Biochemist: The target is a HEPN domain-containing protein from Myxococcota, possibly one domain of it: MGTGGEHWLWRLSARDWLAAAENELKQGRSNLGARRTAVTFARRAAGMALNGALVAQADQGWASSRCETAWGRSYMDHLRTLADAADGSVEAREPFAEDDCLRCRELLAIPVMPPQGLVQLSAGRDQAASRALELAELIVHACAARIQP

The starting design is a 64-residue minibinder: RRLSRRDRERVPEFAEAIAEAFAAGADDEAEEDGDLSEDDIERLIRNRTEDATRSFPEYLRSQQ

Co-folded model of the target and the binder:
Amino acid sequence: MGTGGEHWLWRLSARDWLAAAENELKQGRSNLGARRTAVTFARRAAGMALNGALVAQADQGWASSRCETAWGRSYMDHLRTLADAADGSVEAREPFAEDDCLRCRELLAIPVMPPQGLVQLSAGRDQAASRALELAELIVHACAARIQP
Amino acid sequence: RRLSRRDRERVPEFAEAIAEAFAAGADDEAEEDGDLSEDDIERLIRNRTEDATRSFPEYLRSQQ
Repeated sequence: MGTGGEHWLWRLSARDWLAAAENELKQGRSNLGARRTAVTFARRAAGMALNGALVAQADQGWASSRCETAWGRSYMDHLRTLADAADGSVEAREPFAEDDCLRCRELLAIPVMPPQGLVQLSAGRDQAASRALELAELIVHACAARIQP
Repeated sequence: RRLSRRDRERVPEFAEAIAEAFAAGADDEAEEDGDLSEDDIERLIRNRTEDATRSFPEYLRSQQ
């Protein structure tokens, strides 16, 4: 609905937020040789999809104020909140399963910077970058299940 | 196939919302990443906004 029309969350529909997430995933997959870039795309993809999941929760009975505040403002806040929820109650994880929250935690734990002195690893693609994108894909998929049932 | 006028008008709104969402996390990324400057973050956001502007029309067409 348009009750939070000036708030950042309601600027896009749930499906548009999901489209943003999918676009970030595509960019991340094109940058697997550059860890910082790929991990950042992964974080942003997950966060955009989580915005979409919040918008979708309004149709599931969450008040607008709850959607606007539940996981903070930024994509990093979203990931941190759900990562912490992995150890929390079922209510803290809502609407996600524990595994989805653990994926947010693992994504946050992936180091953004490569080991000192190895800023341009190229040949076999960065394993951490690949893992970050895999986690982001799973998180986006969980959000898509809420947005595109 | 051509996008409707309504869908074409959504492209800049989409790009702007994306840019705002990325800006909201910029401080957290700078803190997490160490050496990223505000200029580096702004450049990354600008590049993503431009890419979204190019790619969103194709996405809308694929949703038929």

Where do they meet?

Structural biologist: Mostly along the binder's first helix. Its F14, A17, I18, A21 and F22 cover a patch including target L12, W17, A20 and M48, while its acidic residues meet target R11, R36, R43, R44 and R80. The second helix adds contacts around target N23 and E24. All structures, gains, losses and ties here are computational estimates, not measurements.

Biochemist: How does the first step, binder replacements E32I and A52N, compare with the start?

Structural biologist: It probably does far worse. Binder E32 originally pairs with target R80, while A52 grazes target N23. No reliable complex emerges, so neither replacement can be singled out. The start remains the parent, the best design so far.

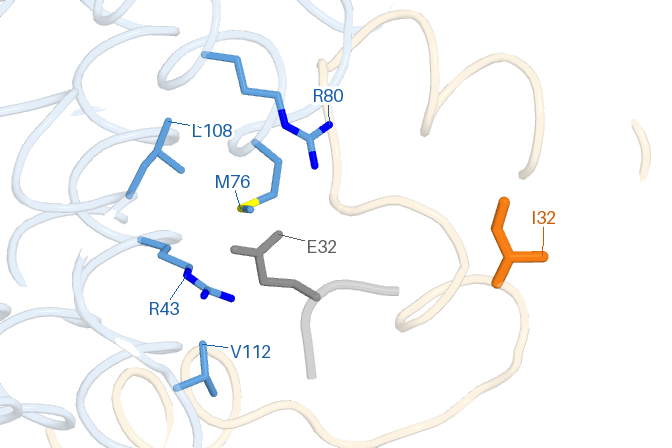
E32I overlaid on the parent's pose near target M76 and R80, with the old side chain gray, the new orange and target residues blue. Here and below, any dashes link polar atoms that lie close in one sampled model; the text goes by what most predictions agree on, which may be fewer bonds.

Biochemist: Are F14A and E16D likely to reinforce the interaction?

Structural biologist: No, they likely undermine it severely, leaving the binder's placement uncertain. In the parent, F14 lies against target L12, D16 and A20, and E16 pairs with target R11. Shorter side chains may fail to reach these partners.

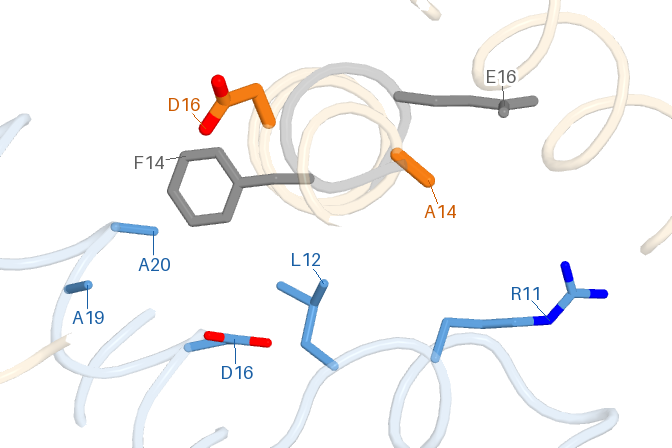
F14A and E16D beside target R11, L12, D16 and A20.

Biochemist: Does A21F weaken binding?

Structural biologist: Yes, it is predicted to. The alanine touches target W17 and M48, and the ring extends to target W8, G47, Y75 and others. However, binder E29 trades its salt bridge with target R44 for one with R36. Such shifts may offset the added packing.

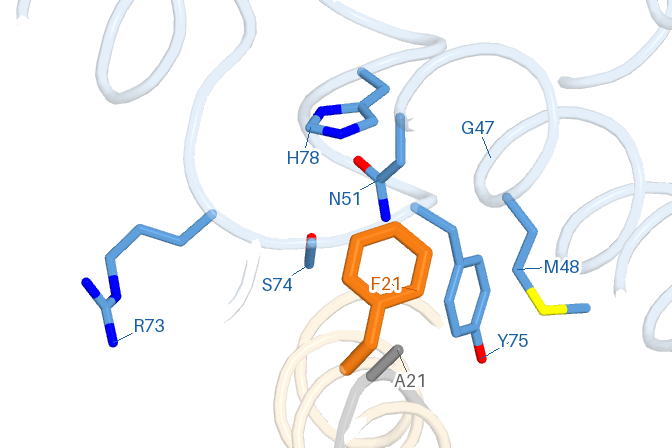
A21F among target G47, M48, N51 and Y75.

Biochemist: How does R46E fare against the parent?

Structural biologist: It probably falls far behind, with no dependable binding mode. Binder R46, in the second helix, has no stable target partner, so contacts don't explain the cost of this charge reversal.

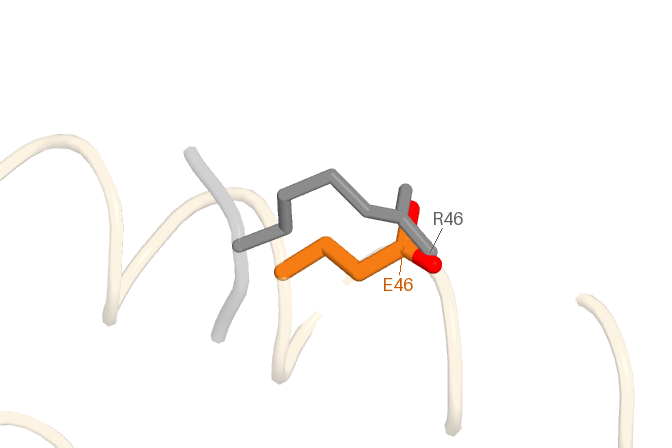
R46E overlaid on the parent's pose, with no target residue close enough to draw.

Biochemist: Should F14W with D51M reinforce the interaction?

Structural biologist: No, it is likely much weaker, and the arrangement is unresolved. Tryptophan may be too bulky beside target L12 and A20, while methionine cannot reproduce binder D51's hydrogen bond to target N23. Either could be responsible.

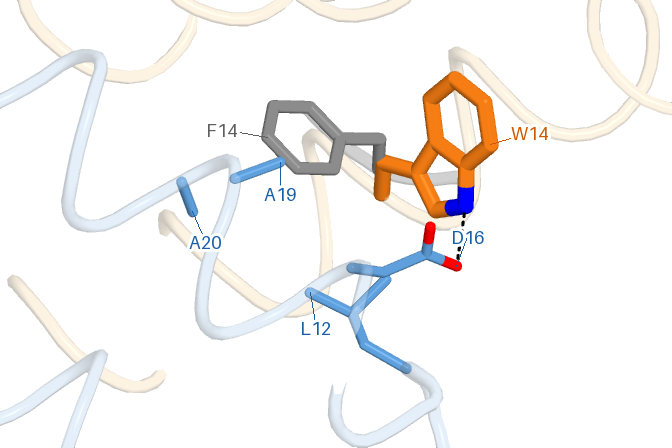
F14W beside target L12, D16, A19 and A20.

Biochemist: Do A17I and R48M weaken binding?

Structural biologist: No, predicted binding looks about the same. Binder I17 adds target W17 to its contacts, while M48 rests against target R44 instead of bridging to target E24. Several other salt bridges disappear, perhaps cancelling the packing gains. The parent stays.

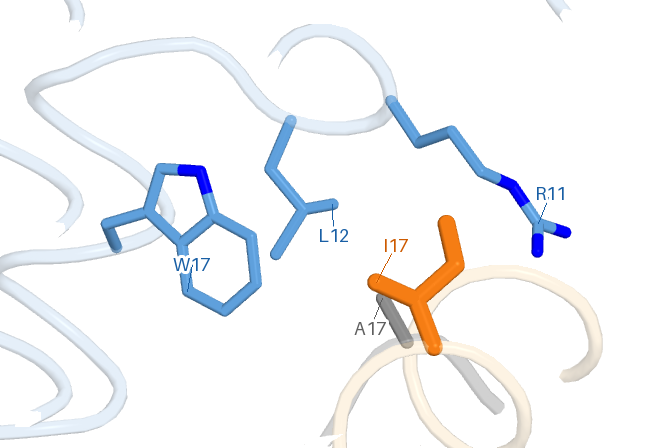
A17I beside target R11, L12 and W17.

Biochemist: How do R48T and Q63L compare with the parent?

Structural biologist: They probably underperform it badly, giving no trustworthy complex. Threonine lacks the charge and reach that binder R48 brings to target E24 and F41. Binder Q63 has no lasting target contact, though its replacement may contribute.

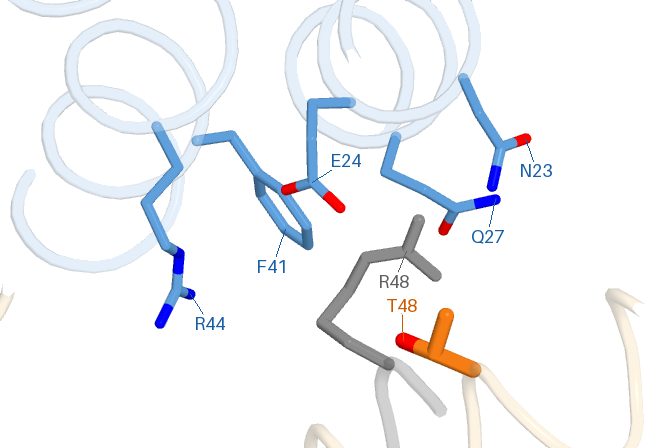
R48T overlaid on the parent's pose near target E24, F41 and R44.

Biochemist: Is E20G likely to strengthen the interaction?

Structural biologist: No, it likely undermines it greatly, and the binder finds no settled position. Glycine removes a salt bridge to target R11, and its flexibility may also loosen the first helix.

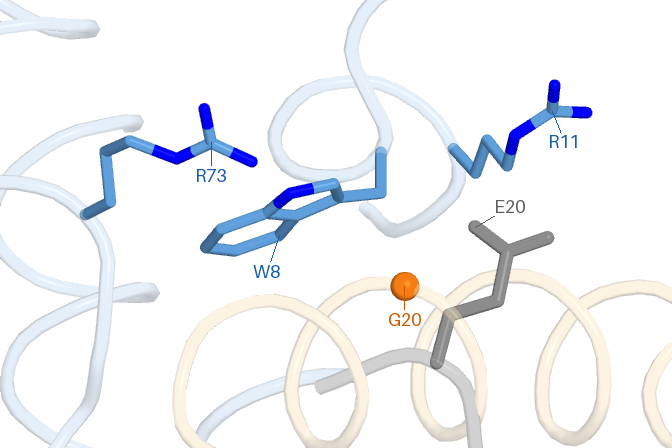
E20G near target W8, R11 and R73.

Biochemist: Does A21P weaken binding?

Structural biologist: Yes, sharply in the prediction, which yields no convincing complex. Proline lacks the backbone hydrogen that helices use, so it may distort the stretch where alanine meets target W17 and M48.

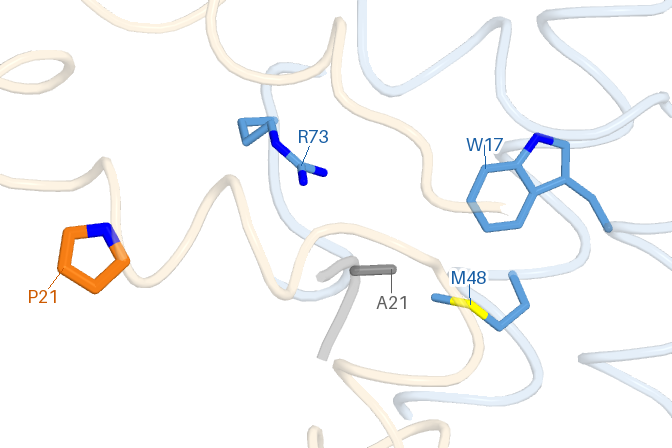
A21P overlaid on the parent's pose near target W17, M48 and R73.

Biochemist: How does A21F fare together with D33Y?

Structural biologist: The pair probably outperforms the parent, and both are carried forward. Binder F21 nestles among target W8, W17, R44, G47, M48 and Y75. Binder Y33 gives up aspartate's salt bridges to target R36 and R43, instead lying against that R36 and hydrogen-bonding to target T40. Since A21F alone loses ground, D33Y appears to tip the balance, at least alongside the phenylalanine.

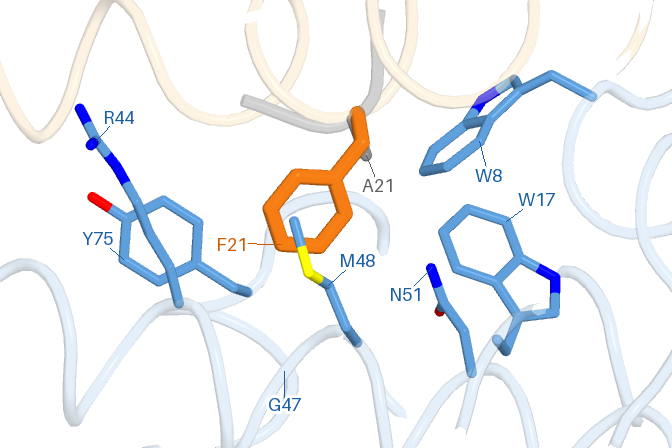
A21F among target W8, W17, M48 and Y75.

Biochemist: Are F21H and Y33A likely to reinforce this new interface?

Structural biologist: No, a large loss is expected, with no clear docking position. Histidine brings polarity into the largely hydrophobic pocket around target W17 and M48, and alanine removes the ring against target R36. Both could hurt.

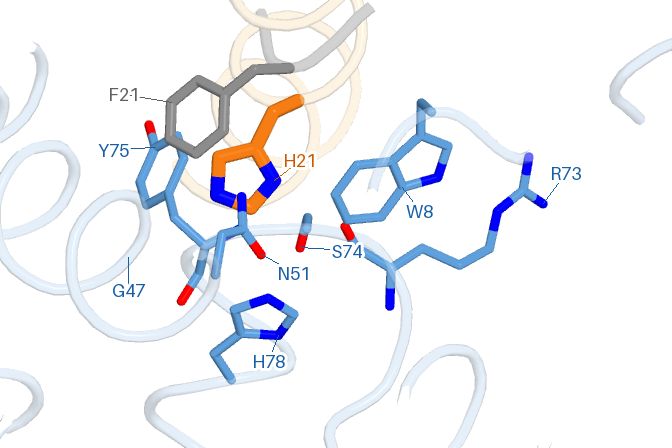
F21H near target W8, G47, N51 and Y75.

Biochemist: Do A17E and F22Y weaken binding?

Structural biologist: Yes, predicted binding falls steeply, and the geometry becomes unreliable. Glutamate puts a charge beside target L12 and W17, while tyrosine adds a hydroxyl near target R44 and M48. Burying either polar group may be costly.

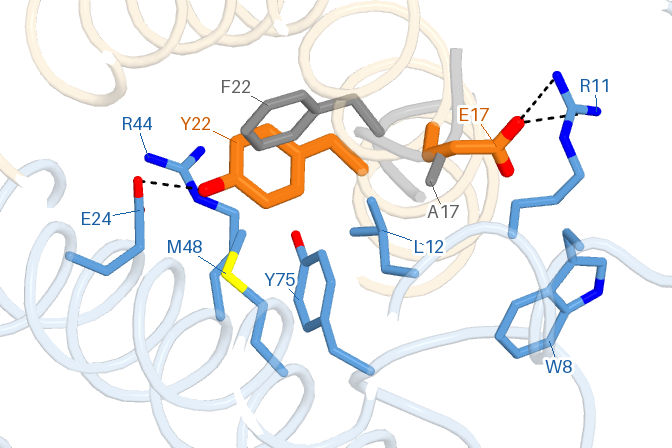
A17E and F22Y near target R11, L12, R44 and M48.

Biochemist: How does G25N measure up?

Structural biologist: Probably far below the parent. Glycine only brushes target S74 and Y75, whereas asparagine hydrogen-bonds to target S74 and the backbone of Y75 and M76. Yet binder F21 loses target R44, and binder E29 loses packing against target Y75. The added side chain may crowd a close approach.

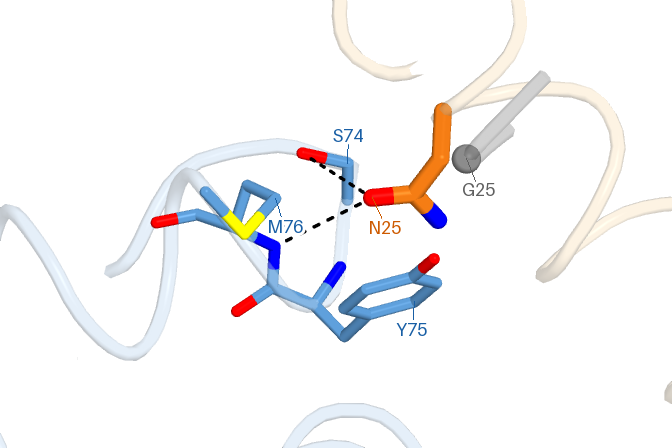
G25N beside target S74, Y75 and M76.

Biochemist: Should F21T with F22Y reinforce the interaction?

Structural biologist: No, they likely undermine it. Binder Y22 gains a hydrogen bond to target E24, but T21 keeps only target M48 from the ring's pocket. Binder E29 also loses its bridge to target R44. The new bond apparently cannot compensate.

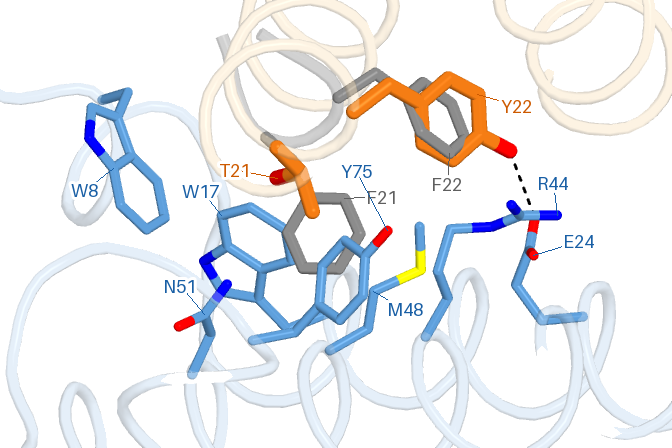
F21T and F22Y near target W17, E24, R44 and M48.

Biochemist: Does E32I alone weaken binding?

Structural biologist: No, it is predicted to strengthen it, and it joins the parent. Beforehand, binder E32 pairs with target R43 and touches target V112. Isoleucine lies against target R36, with a backbone hydrogen bond too, and binder D35 gains a salt bridge to that arginine. The first step's loss may therefore reflect A52N or the different parent.

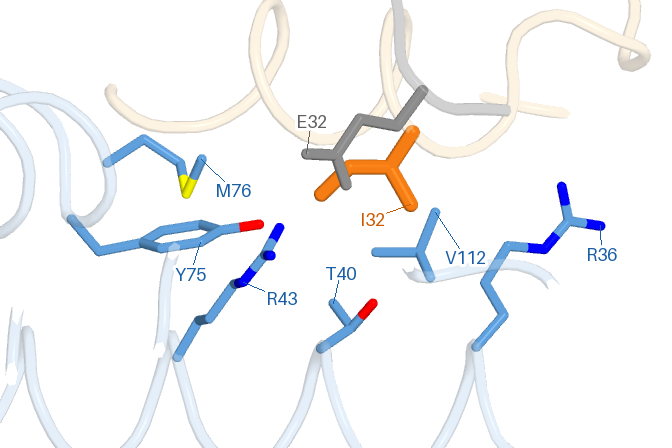
E32I near target R36, T40, R43 and V112.

Biochemist: How does A17V compare with this parent?

Structural biologist: It probably underperforms. Both side chains touch target R11, L12 and W17, so the contacts offer no explanation. Valine's poorer fit to helical backbones is one possibility.

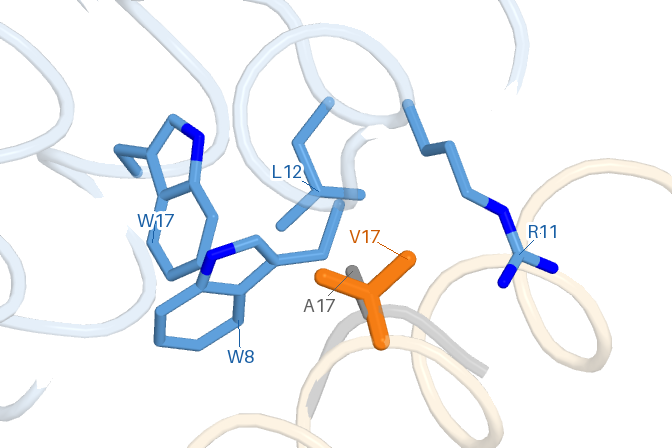
A17V beside target R11, L12 and W17.

Biochemist: Are D28E and R48F likely to reinforce the interaction?

Structural biologist: No, it likely suffers greatly. Binder E28 keeps the hydrogen bond to target S74 and reaches target R80, but loses a bond to target M76's backbone and approaches the like-charged target D77. Binder F48 contacts target T40 and R44 rather than F41, and binder E29 loses its bridge to that arginine. The replacements' effects cannot be separated.

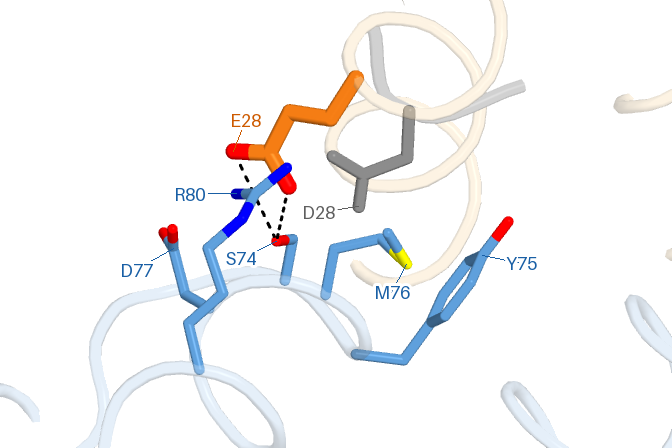
D28E beside target S74, M76, D77 and R80.

Biochemist: Do I18M and A19R weaken binding?

Structural biologist: No, modelled binding strengthens, and both are kept. Binder I18 only skims target W17, A20 and M48, whereas flexible methionine settles against the first two. Binder R19 has no persistent target partner. Closer packing is a plausible cause, though arginine could help indirectly.

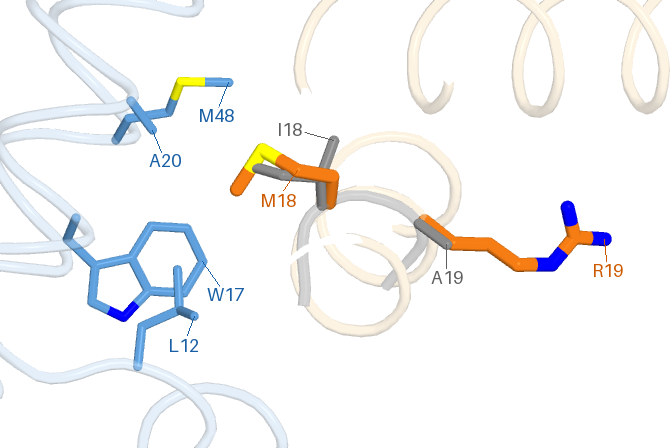
I18M and A19R with target L12, W17, A20 and M48.

Biochemist: How do R1G and F22E fare against the parent?

Structural biologist: Probably far worse. Binder position 1 makes no regular target contact either way. Binder E22 forms a salt bridge with target R44 but gives up the ring's packing against that residue and target M48, which may matter more than pairing charges.

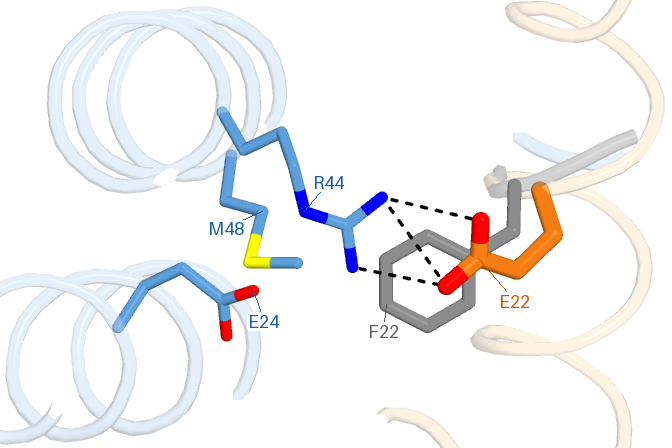
F22E near target E24, R44 and M48.

Biochemist: Which design is best overall?

Structural biologist: The one carrying I18M, A19R, A21F, E32I and D33Y, predicted to bind far better than the start: RRLSRRDRERVPEFAEAMREFFAAGADDEAEIYGDLSEDDIERLIRNRTEDATRSFPEYLRSQQ

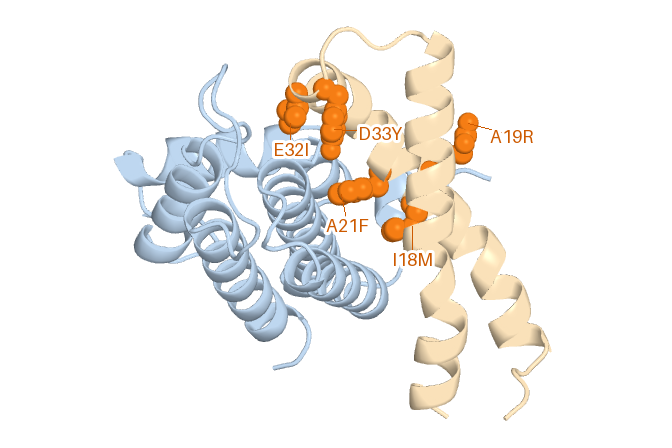
The final complex, with the target pale blue, the binder pale orange and side chains that differ from the start as orange spheres.

Biochemist: What does this target want from a binder?

Structural biologist: The predictions favor a helix with a hydrophobic face against target W8, L12, W17, A20 and M48. On the binder, that means phenylalanines at 14, 21 and 22, alanine at 17, and methionine at 18, tested only with R19. Binder F21 pays off in company with Y33, which joins I32 against target R36, so an arginine can offer a packing surface as well as a charge.

The favored binder also keeps G25 tiny, retains E20, and uses D28 and E29 for polar contacts with target S74, R80, R44 and Y75. Its S55, F56 and Y59 add contacts with target N23, D16 and A19.

The predictions argue against proline at binder position 21, glycine at 20 and charge reversal at 46. Less directly, because those replacements come in pairs, they discourage resizing F14 or making 17, 21 or 22 polar. An extra hydrogen bond or salt bridge seems a poor trade when it disturbs the central packing.